# Side-chain replacements in a minibinder against a Leuconostoc C39 family peptidase

A protein surface that mixes hydrocarbon with polar groups poses a double problem: a binder must shield the greasy parts from water without leaving the polar parts short of hydrogen bonds. The site considered here, on a C39 family peptidase from Leuconostoc, was of this kind, with isoleucine, tyrosine and histidine set among asparagines and polar loops.

The target sequence, possibly a single domain of the protein, was: LDSRWANHPFNDYTMGPAGCVPTSIAMVLNGSYGIPVNPDNVRGVMNNISTSSYGATGIDLINTVHYYGRQVEQINTVARTAQLLQQGVPVIFYVNVANGIGHAIATYGYSNGATQVYDPYSRYYFNGWYDLNYLSNTLSRDPADWNAGRPVFAIM

The starting design was a helical minibinder of 76 residues: MKLADARVRAEIARAVDELAEEYVRRRAYPELFDQLIALARRVAERLGVAGDPEERRAVKRYILQHASRRLSELLQ

Folding the sequences together gives this model.
């Protein structure tokens, strides 16, 4: 995570270990919708309106997107995810990486069943295009990430 | 009076719904969340749990969880 804010407070921890969700949201809001925010700005909002002591839950993502005046569709199928990506809608996934460690990623675009993944940890876990069925098989197993339902979020 | 009481939760949900409906009409989303946080503080005080960090978080969690569902409905 970027050293400019890695040690900034986020809930009961700091952005380094816990900041993948606010970073993914900032990437989408700034990159897709031109909202002038960086991860530290989104961290500040989430510190105020988060319901979690570590990282962020599914509900925390939805509320944060609403705070910035955008909408969320929580996606239940790979086919719907593909449809939205084909329309140019960005999608955030909550996934598990090594040994059940939770992570969040932003995705854009669609080609032949795959989407381009932008990893908030600078390509550490993900780099390039990934099959949507593969991503659906890596969804987070953390109940907090599922507290709003399946943790695949189109941001509109 | 306790957060586990369904009547208490229903009253809180009604207050959240009223705020969401008003502020969505105005497209005033940051202001809505300011009001939701203020509501969480007032509810924690009325329930006598303002001095308990875990109980304050539970009140805030209920309010913000309900708000996320209601806003999703209103913005469709």
């Amino acid at each position: 995570l970027d050293s400019r804010w890695a040690n900034h407070p986020f809930n009961d921890y700091t952005m380094g270990p816990a900041g993948c969700v606010p970073t993914s949201i900032a990437m989408v809001l700034n990159g897709s919708y031109g909202i002038p925010v960086n991860p530290d700005n989104v961290r500040g909002v989430m510190n105020n309106i988060s319901t979690s002591s570590y990282g962020a839950t599914g509900i925390d993502l939805i509320n944060t997107v609403h705070y910035y005046g955008r909408q969320v569709e929580q996606i239940n199928t790979v086919a719907r995810t593909a449809q939205l990506l084909q329309q140019g809608v960005p999608v955030i996934f909550y996934v598990n990486v090594a040994n059940g460690i939770g992570h969040a990623i932003a995705t854009y675009g669609y080609s032949n069943g795959a989407t381009q993944v932008y990893d908030p940890y600078s390509r550490y876990y993900f780099n390039g295009w990934y099959d949507l069925n593969y991503l659906s098989n890596t969804l987070s197993r953390d109940p907090a990430d599922w507290n709003a339902g399946r943790p695949v979020f189109a941001i509109m | 009076m306790k957060l586990a009481d369904a009547r208490v939760r229903a009253e809180i949900a009604r207050a959240v719904d009223e705020l969401a409906e008003e502020y969505v009409r105005r497209r005033a989303y940051p202001e809505l969340f300011d009001q939701l946080i203020a509501l969480a503080r007032r509810v924690a005080e009325r329930l006598g749990v303002a001095g308990d960090p875990e109980e304050r978080r539970a009140v805030k969690r209920y309010i913000l969880q309900h708000a996320s569902r209601r806003l999703s409905e209103l913005l469709q």

All structures and binding effects described here were computed, and none was measured. In each round, a script made replacements in the best design so far, called the parent.

In the starting model, the binder's second helix placed Tyr29, Pro30 and Phe33 around target Tyr67, and Ile37 against target Asn48 and Ile49. Its third helix ran from Lys60, Arg61 and Leu64, beside the target's Asn48 to Thr51 segment, to Leu71 and Leu75 at target His66.

## Round 1: Arg57Asn/Leu71Phe

Arg57Asn/Leu71Phe produced a large predicted loss. In the parent, binder Leu71 rested on target His66, while Arg57 had no persistent partner. The variant could not be placed reliably on the target, so its contacts offered no explanation, and neither replacement could be singled out.

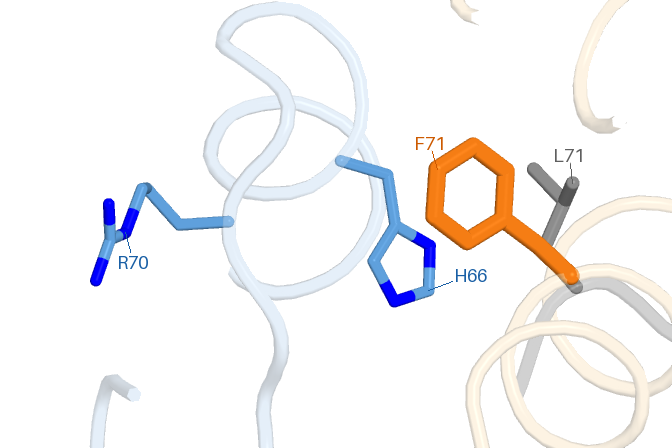
Binder Leu71Phe beside target His66 and Arg70, with the old side chain in gray, the new one in orange and target residues in blue. Throughout, dashed lines are the polar contacts of just the one model drawn; only those that persist from model to model count as bonds in the text.

## Round 2: Leu64Ile/Leu75Met

A large predicted loss followed Leu64Ile/Leu75Met. Binder Met75 added a contact with target Gly69, and binder Ser68 gained a hydrogen bond to target Asn63. However, Ile64 kept only target Thr51, giving up leucine's packing on Ile49 and its backbone hydrogen bond to Asn63, and binder Ile37 also left Ile49. Branching close to the backbone may have fitted poorly at position 64, although this was not tested alone.

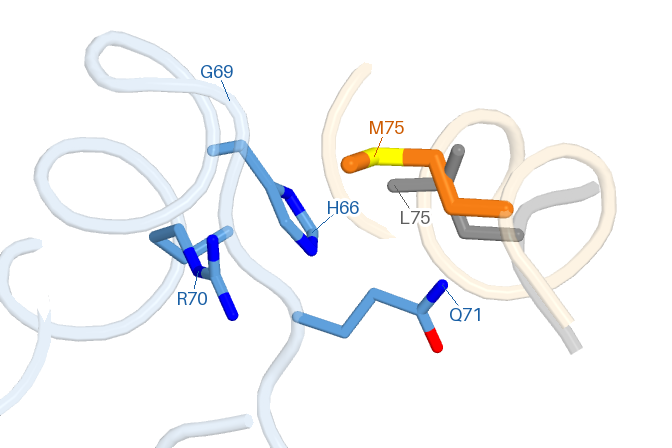
Binder Leu75Met with target His66, Gly69, Arg70 and Gln71.

## Round 3: Phe33Tyr/Leu64Ser

Phe33Tyr/Leu64Ser gave a large predicted loss. Binder Tyr33 kept the ring's packing and added hydrogen bonding to the side chain and backbone of target Asn63. Binder Ser64 retained its backbone hydrogen bond but no longer covered target Ile49 or Thr51, and binder Ile37 lost Ile49 too. The added polar contacts apparently could not repay the missing nonpolar ones.

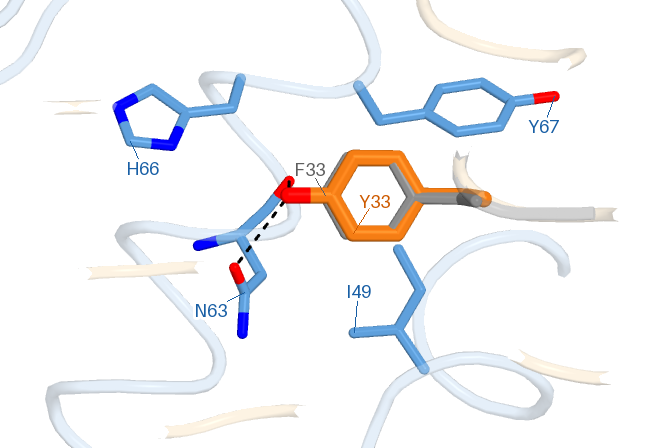
Binder Phe33Tyr among target Ile49, Asn63, His66 and Tyr67.

## Round 4: Phe33Tyr/Lys60Glu

With Phe33Tyr/Lys60Glu, the predicted loss was again large, and no dependable binding arrangement emerged. The parent's Lys60 had donated hydrogen bonds to the backbone of target Asn48 and Ser50, which a glutamate carboxylate cannot do. That was a plausible cause, but the tyrosine, shared with the previous round, could also have contributed.

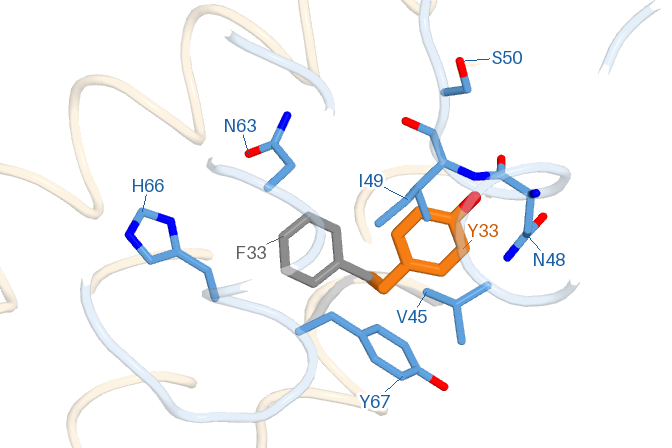
Binder Phe33Tyr, overlaid on the parent's pose, near target Ile49, Asn63, His66 and Tyr67.

## Round 5: Ile37Val

Ile37Val left predicted binding essentially unchanged, and the parent was retained. The shorter valine still lay against target Asn48 but no longer packed against Ile49. This suggested that contact between binder position 37 and target Ile49 was dispensable by itself.

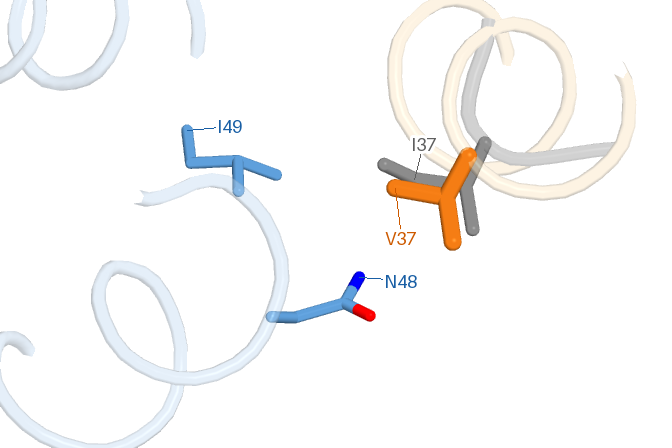
Binder Ile37Val beside target Asn48 and Ile49.

## Round 6: Lys60Leu/Leu64Ile

Lys60Leu/Leu64Ile brought a large predicted loss and left the binder's placement uncertain. Both original side chains had touched target Ile49. Leucine lacked the amine with which binder Lys60 engaged the target backbone, and Ile64 had already appeared in a losing pair, so either could have been responsible.

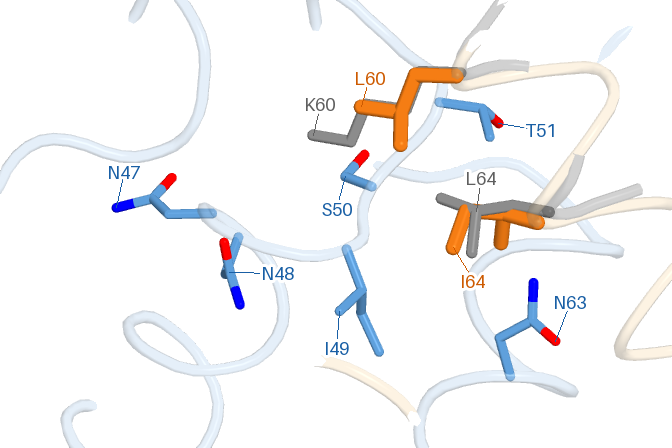
Binder Lys60Leu/Leu64Ile, overlaid on the parent's pose, with target Asn47 to Thr51 and Asn63.

## Round 7: Arg57Leu/Ser68Ala

The outcome of Arg57Leu/Ser68Ala was a large predicted loss, without a trustworthy model of the complex. Binder Arg57 had made no lasting contact, and Ser68 had only grazed target Ile59, Ile62, Asn63 and His66. Both replacements removed polar groups, but these sparse contacts did not explain the result.

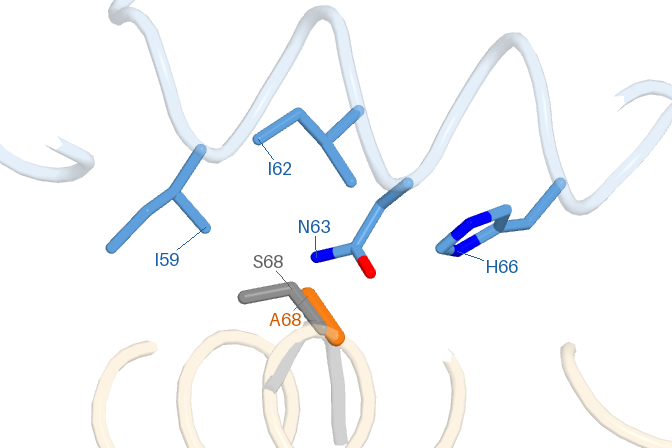
Binder Ser68Ala, overlaid on the parent's pose, facing target Ile59, Ile62, Asn63 and His66.

## Round 8: Tyr29Val/Ile37Phe

Tyr29Val/Ile37Phe led to a predicted loss. Binder Tyr29 had lain against target Tyr67 and Gly69, whereas valine merely brushed His66 and Tyr67. Phe37 kept isoleucine's partners, but binder Phe33 lost target His66, and binder Lys60 traded target Ile49 for Thr51 and lost its hydrogen bond to Ser50. Removing one ring and adding another may have shifted the helix's seating.

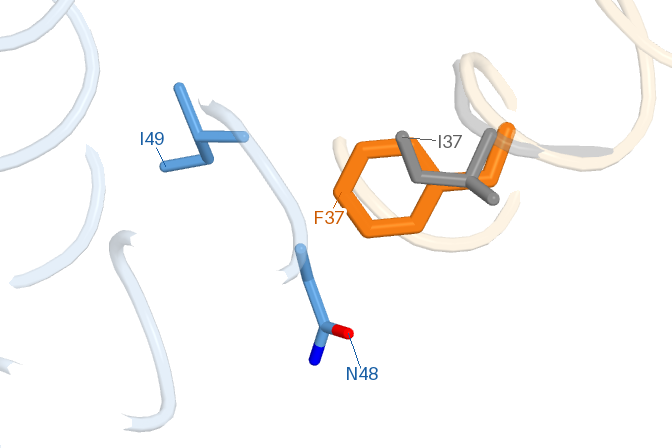
Binder Ile37Phe with target Asn48 and Ile49.

## Round 9: Pro30Ser/Ile37Ala

Pro30Ser/Ile37Ala incurred a large predicted loss, and the variant found no convincing position on the target. Binder Pro30 had contacted target Tyr67, and Ile37 target Asn48 and Ile49. Both replacements reduced nonpolar surface, and serine also removed proline's backbone constraint; these possible causes could not be separated.

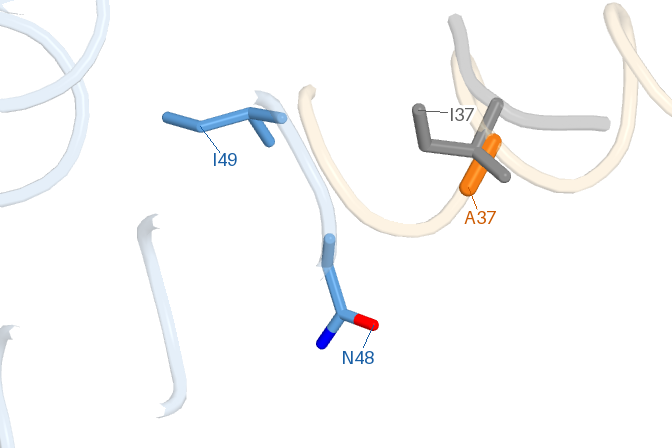
Binder Ile37Ala near target Asn48 and Ile49.

## Round 10: Tyr29Gln/Ala67Leu

For Tyr29Gln/Ala67Leu, a large loss was predicted. Glutamine removed the ring that had met target Tyr67 and Gly69, while leucine added bulk where binder Ala67 had just reached target Asn63. Lost packing and crowding were both conceivable, but the modelled complex was too uncertain to distinguish them.

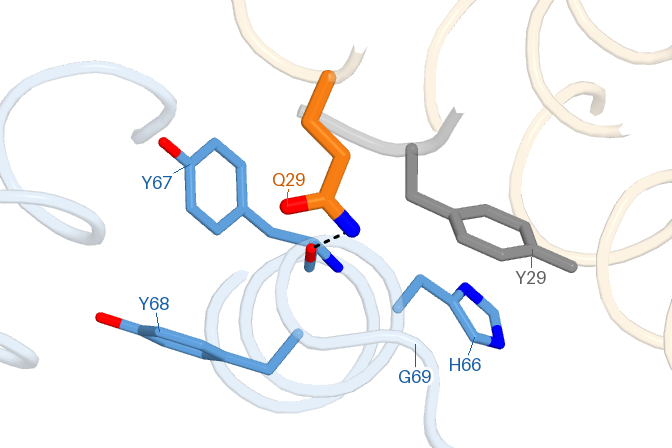
Binder Tyr29Gln with target His66, Tyr67, Tyr68 and Gly69.

## Round 11: Ile63Val/Leu64Phe

Ile63Val/Leu64Phe resulted in a predicted loss. Binder position 63 made no stable target contact in either form. Phe64 kept target Ile49 and the backbone hydrogen bond to target Asn63 but lost Thr51, and binder Ile37 slipped off Ile49. The rigid ring may have fitted less well than leucine, though valine could have altered the binder's own packing.

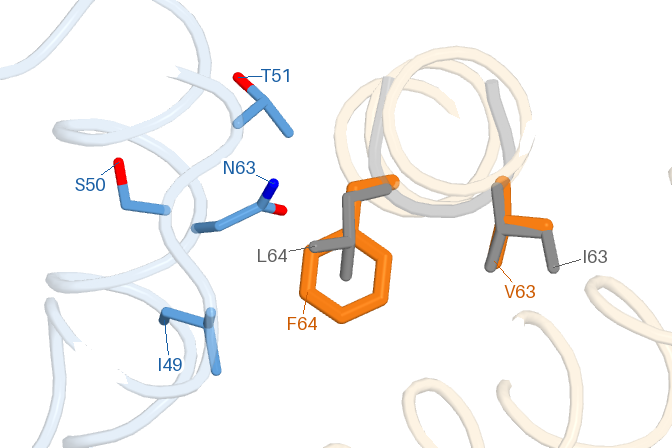
Binder Ile63Val/Leu64Phe with target Ile49, Ser50, Thr51 and Asn63.

## Round 12: Ile37Glu

On its own, Ile37Glu caused a predicted loss. Glutamate only skimmed target Asn48, and binder Lys60 lost both its packing on target Ile49 and its hydrogen bond to the Ser50 backbone. Since valine had surrendered Ile49 without penalty, the likelier problem was a carboxylate beside this nonpolar patch, perhaps drawing the lysine out of position.

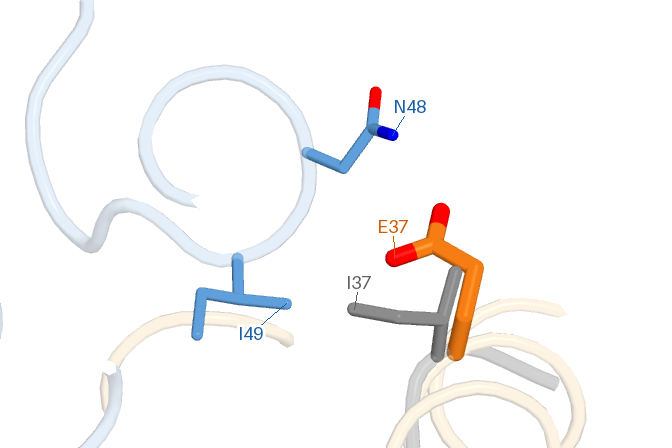
Binder Ile37Glu next to target Asn48 and Ile49.

## Round 13: Ile37Leu

Ile37Leu yielded a predicted gain and was carried forward in a new parent. Leucine touched target Asn48 and Ile49 more lightly than isoleucine had, so the contacts did not account for the improvement. One possibility was that leucine kept the position nonpolar while suiting a helix better than the β-branched isoleucine or valine.

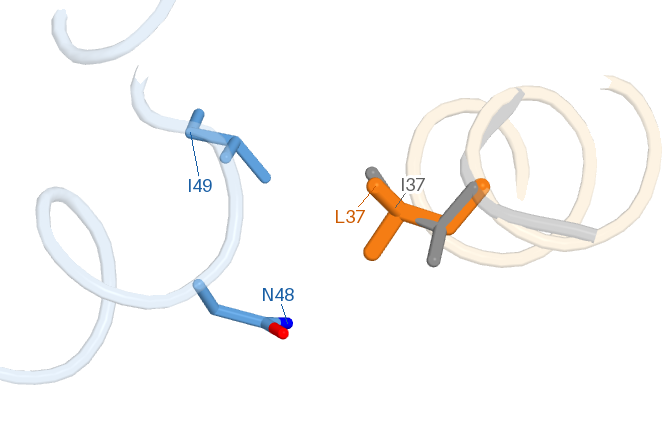
Binder Ile37Leu alongside target Asn48 and Ile49.

## Round 14: Lys60Asn/Ser72Thr

Against the new parent, Lys60Asn/Ser72Thr showed a large predicted loss and no well-defined binding mode. Asparagine can donate hydrogen bonds but was perhaps too short to reach the backbone of target Asn48 and Ser50. Binder Ser72 had only marginal contact with target Ile62 and His66, although a cost from threonine could not be excluded.

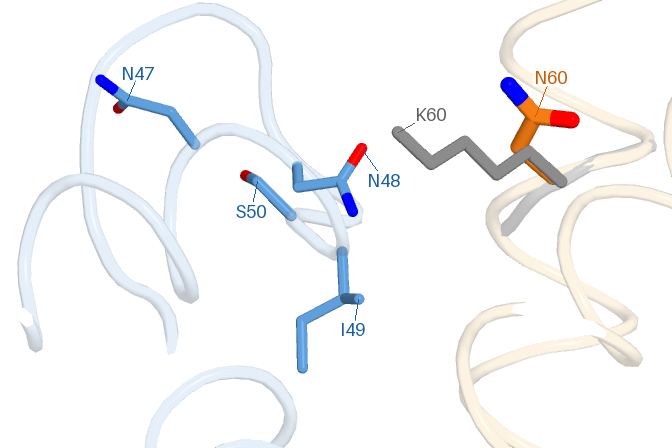
Binder Lys60Asn, overlaid on the parent's pose, with target Asn47, Asn48, Ile49 and Ser50.

## Round 15: Arg57Met/Leu64Tyr

A predicted loss came from Arg57Met/Leu64Tyr. Binder Tyr64 preserved leucine's contacts, Met57 newly met target Thr51, and binder Arg61 gained a hydrogen bond to that threonine's backbone. The richer contacts left the outcome unexplained, although both pairs with an aromatic residue at position 64 had now fared worse than their parents.

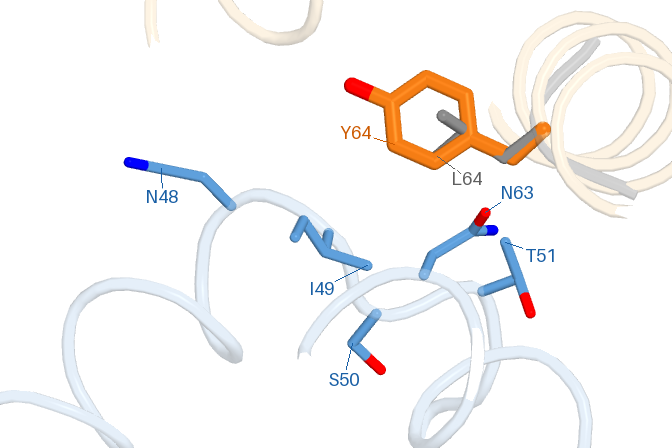
Binder Leu64Tyr with target Asn48 to Thr51 and Asn63.

## Round 16: Phe33Met/Leu37Asp

Phe33Met/Leu37Asp suffered a large predicted loss and could not be positioned with confidence. Methionine replaced the ring that had spanned target Ile49, Asn63, His66 and Tyr67, while aspartate put a negative charge where glutamate had been unfavorable. Both changes probably mattered, but their shares were unknown.

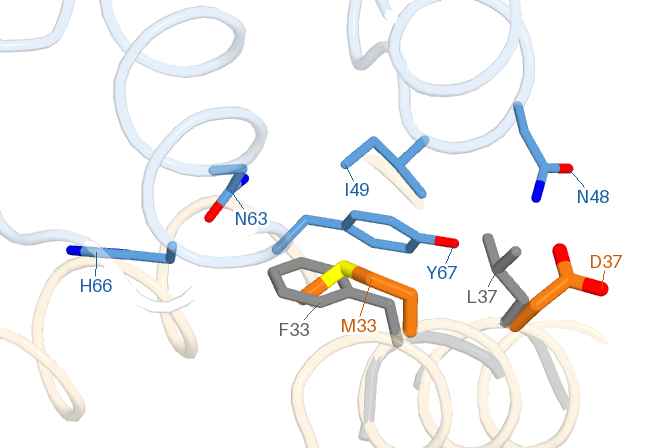
Binder Phe33Met/Leu37Asp, overlaid on the parent's pose, with target Asn48, Ile49, Asn63, His66 and Tyr67.

## Round 17: Arg61Ala/Gln65Glu

Arg61Ala/Gln65Glu delivered a predicted gain, and both replacements joined Leu37 in the parent. Binder position 61 still lay against target Thr51, and position 65 against target Ile59, so the contacts revealed no cause. The more negative charge or alanine's preference for helices might have helped, but neither replacement was tested separately.

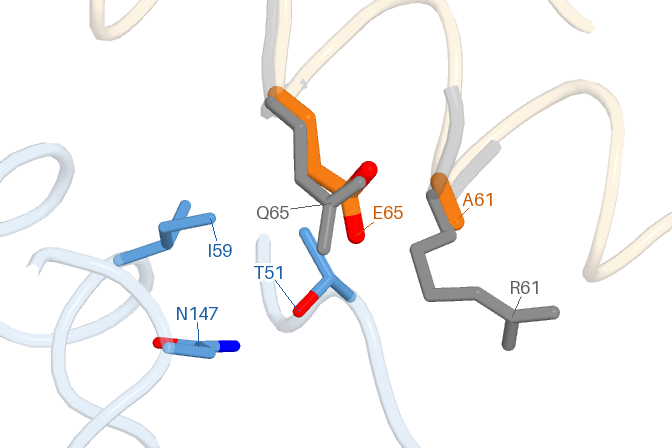
Binder Arg61Ala/Gln65Glu with target Thr51, Ile59 and Asn147.

## Round 18: Leu71Val/Leu75Met

A gain was predicted for Leu71Val/Leu75Met, which became the parent. Binder Val71 stayed on target His66. Met75 lost the backbone hydrogen bond to target Gln71 but extended its packing from His66 and Gln71 to Gly69 and Arg70. Binder Ser68 also settled against target Ile59, and binder Ser72 formed a hydrogen bond to target His66.

The smaller valine and flexible methionine may together have let the helix sit closer. Met75 had also been present in the large loss of round 2, which cast further suspicion on Leu64Ile, although the parents differed.

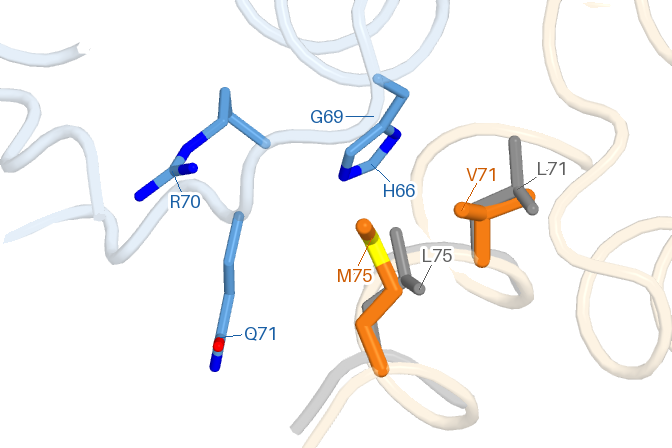
Binder Leu71Val/Leu75Met with target His66, Gly69, Arg70 and Gln71.

## Round 19: Phe33Asp

Phe33Asp alone was enough for a large predicted loss, leaving no reliable complex. Binder Phe33 had bridged target Ile49 and the helix bearing Asn63, His66 and Tyr67. A short carboxylate presumably could not cover that surface and would have been costly to withdraw from water.

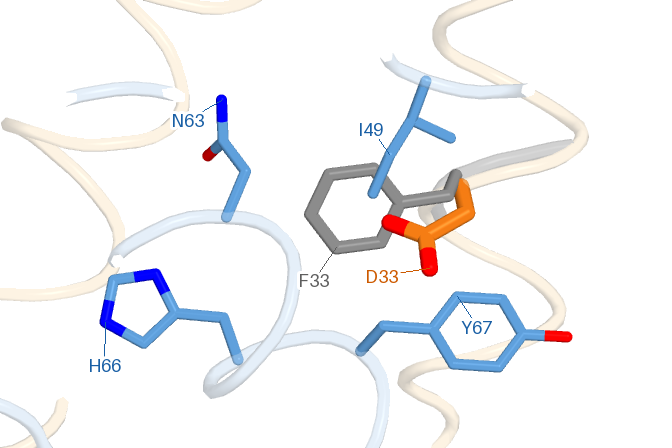
Binder Phe33Asp, overlaid on the parent's pose, among target Ile49, Asn63, His66 and Tyr67.

## Ile37Leu/Arg61Ala/Gln65Glu/Leu71Val/Leu75Met and the preferences of the site

The best design was that of round 18, which had a confidently modelled interface and a large predicted gain over the start.

Its sequence was: MKLADARVRAEIARAVDELAEEYVRRRAYPELFDQLLALARRVAERLGVAGDPEERRAVKAYILEHASRRVSELMQ

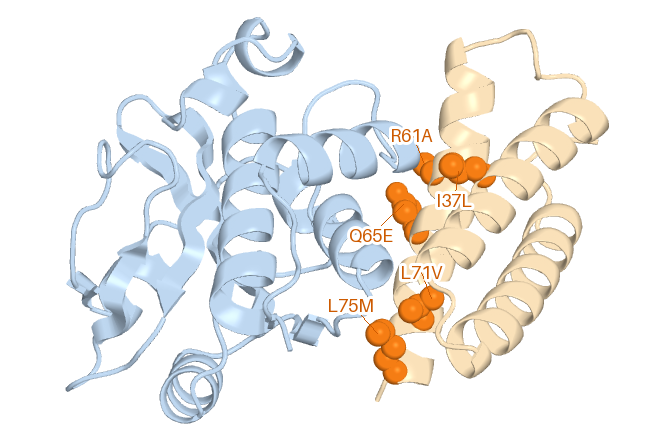
The whole final complex, with the target in pale blue, the binder in pale orange and side chains that differ from the start as orange spheres.

The predictions favored a binder that surrounded target Ile49 with Phe33, Lys60 and Leu64. This meant an aromatic ring at 33 that also reached target His66 and Tyr67, a long, positively charged donor at 60 for the backbone of target Asn48 and Ser50, and leucine at 64, touching target Thr51 and bonding through its backbone to target Asn63. Every variant that altered these positions lost ground, though only Phe33 was replaced alone. Binder Tyr29 and Pro30 seemed worth keeping against target Tyr67, and position 37 favored a medium-sized aliphatic residue, leucine above all.

Along the third helix, the predictions favored Ala61 with Glu65, and Val71 with Met75 around target His66, each supported only as a pair, with Ser68 and Ser72 retained. They argued against acidic residues at binder positions 33 and 37 and, less directly, against small polar, β-branched or aromatic residues at 64, or the removal of Lys60 or Arg57, which met target Ser53 in the final model. Added contacts alone were no assurance of stronger predicted binding, and every gain left Phe33, Lys60 and Leu64 in place.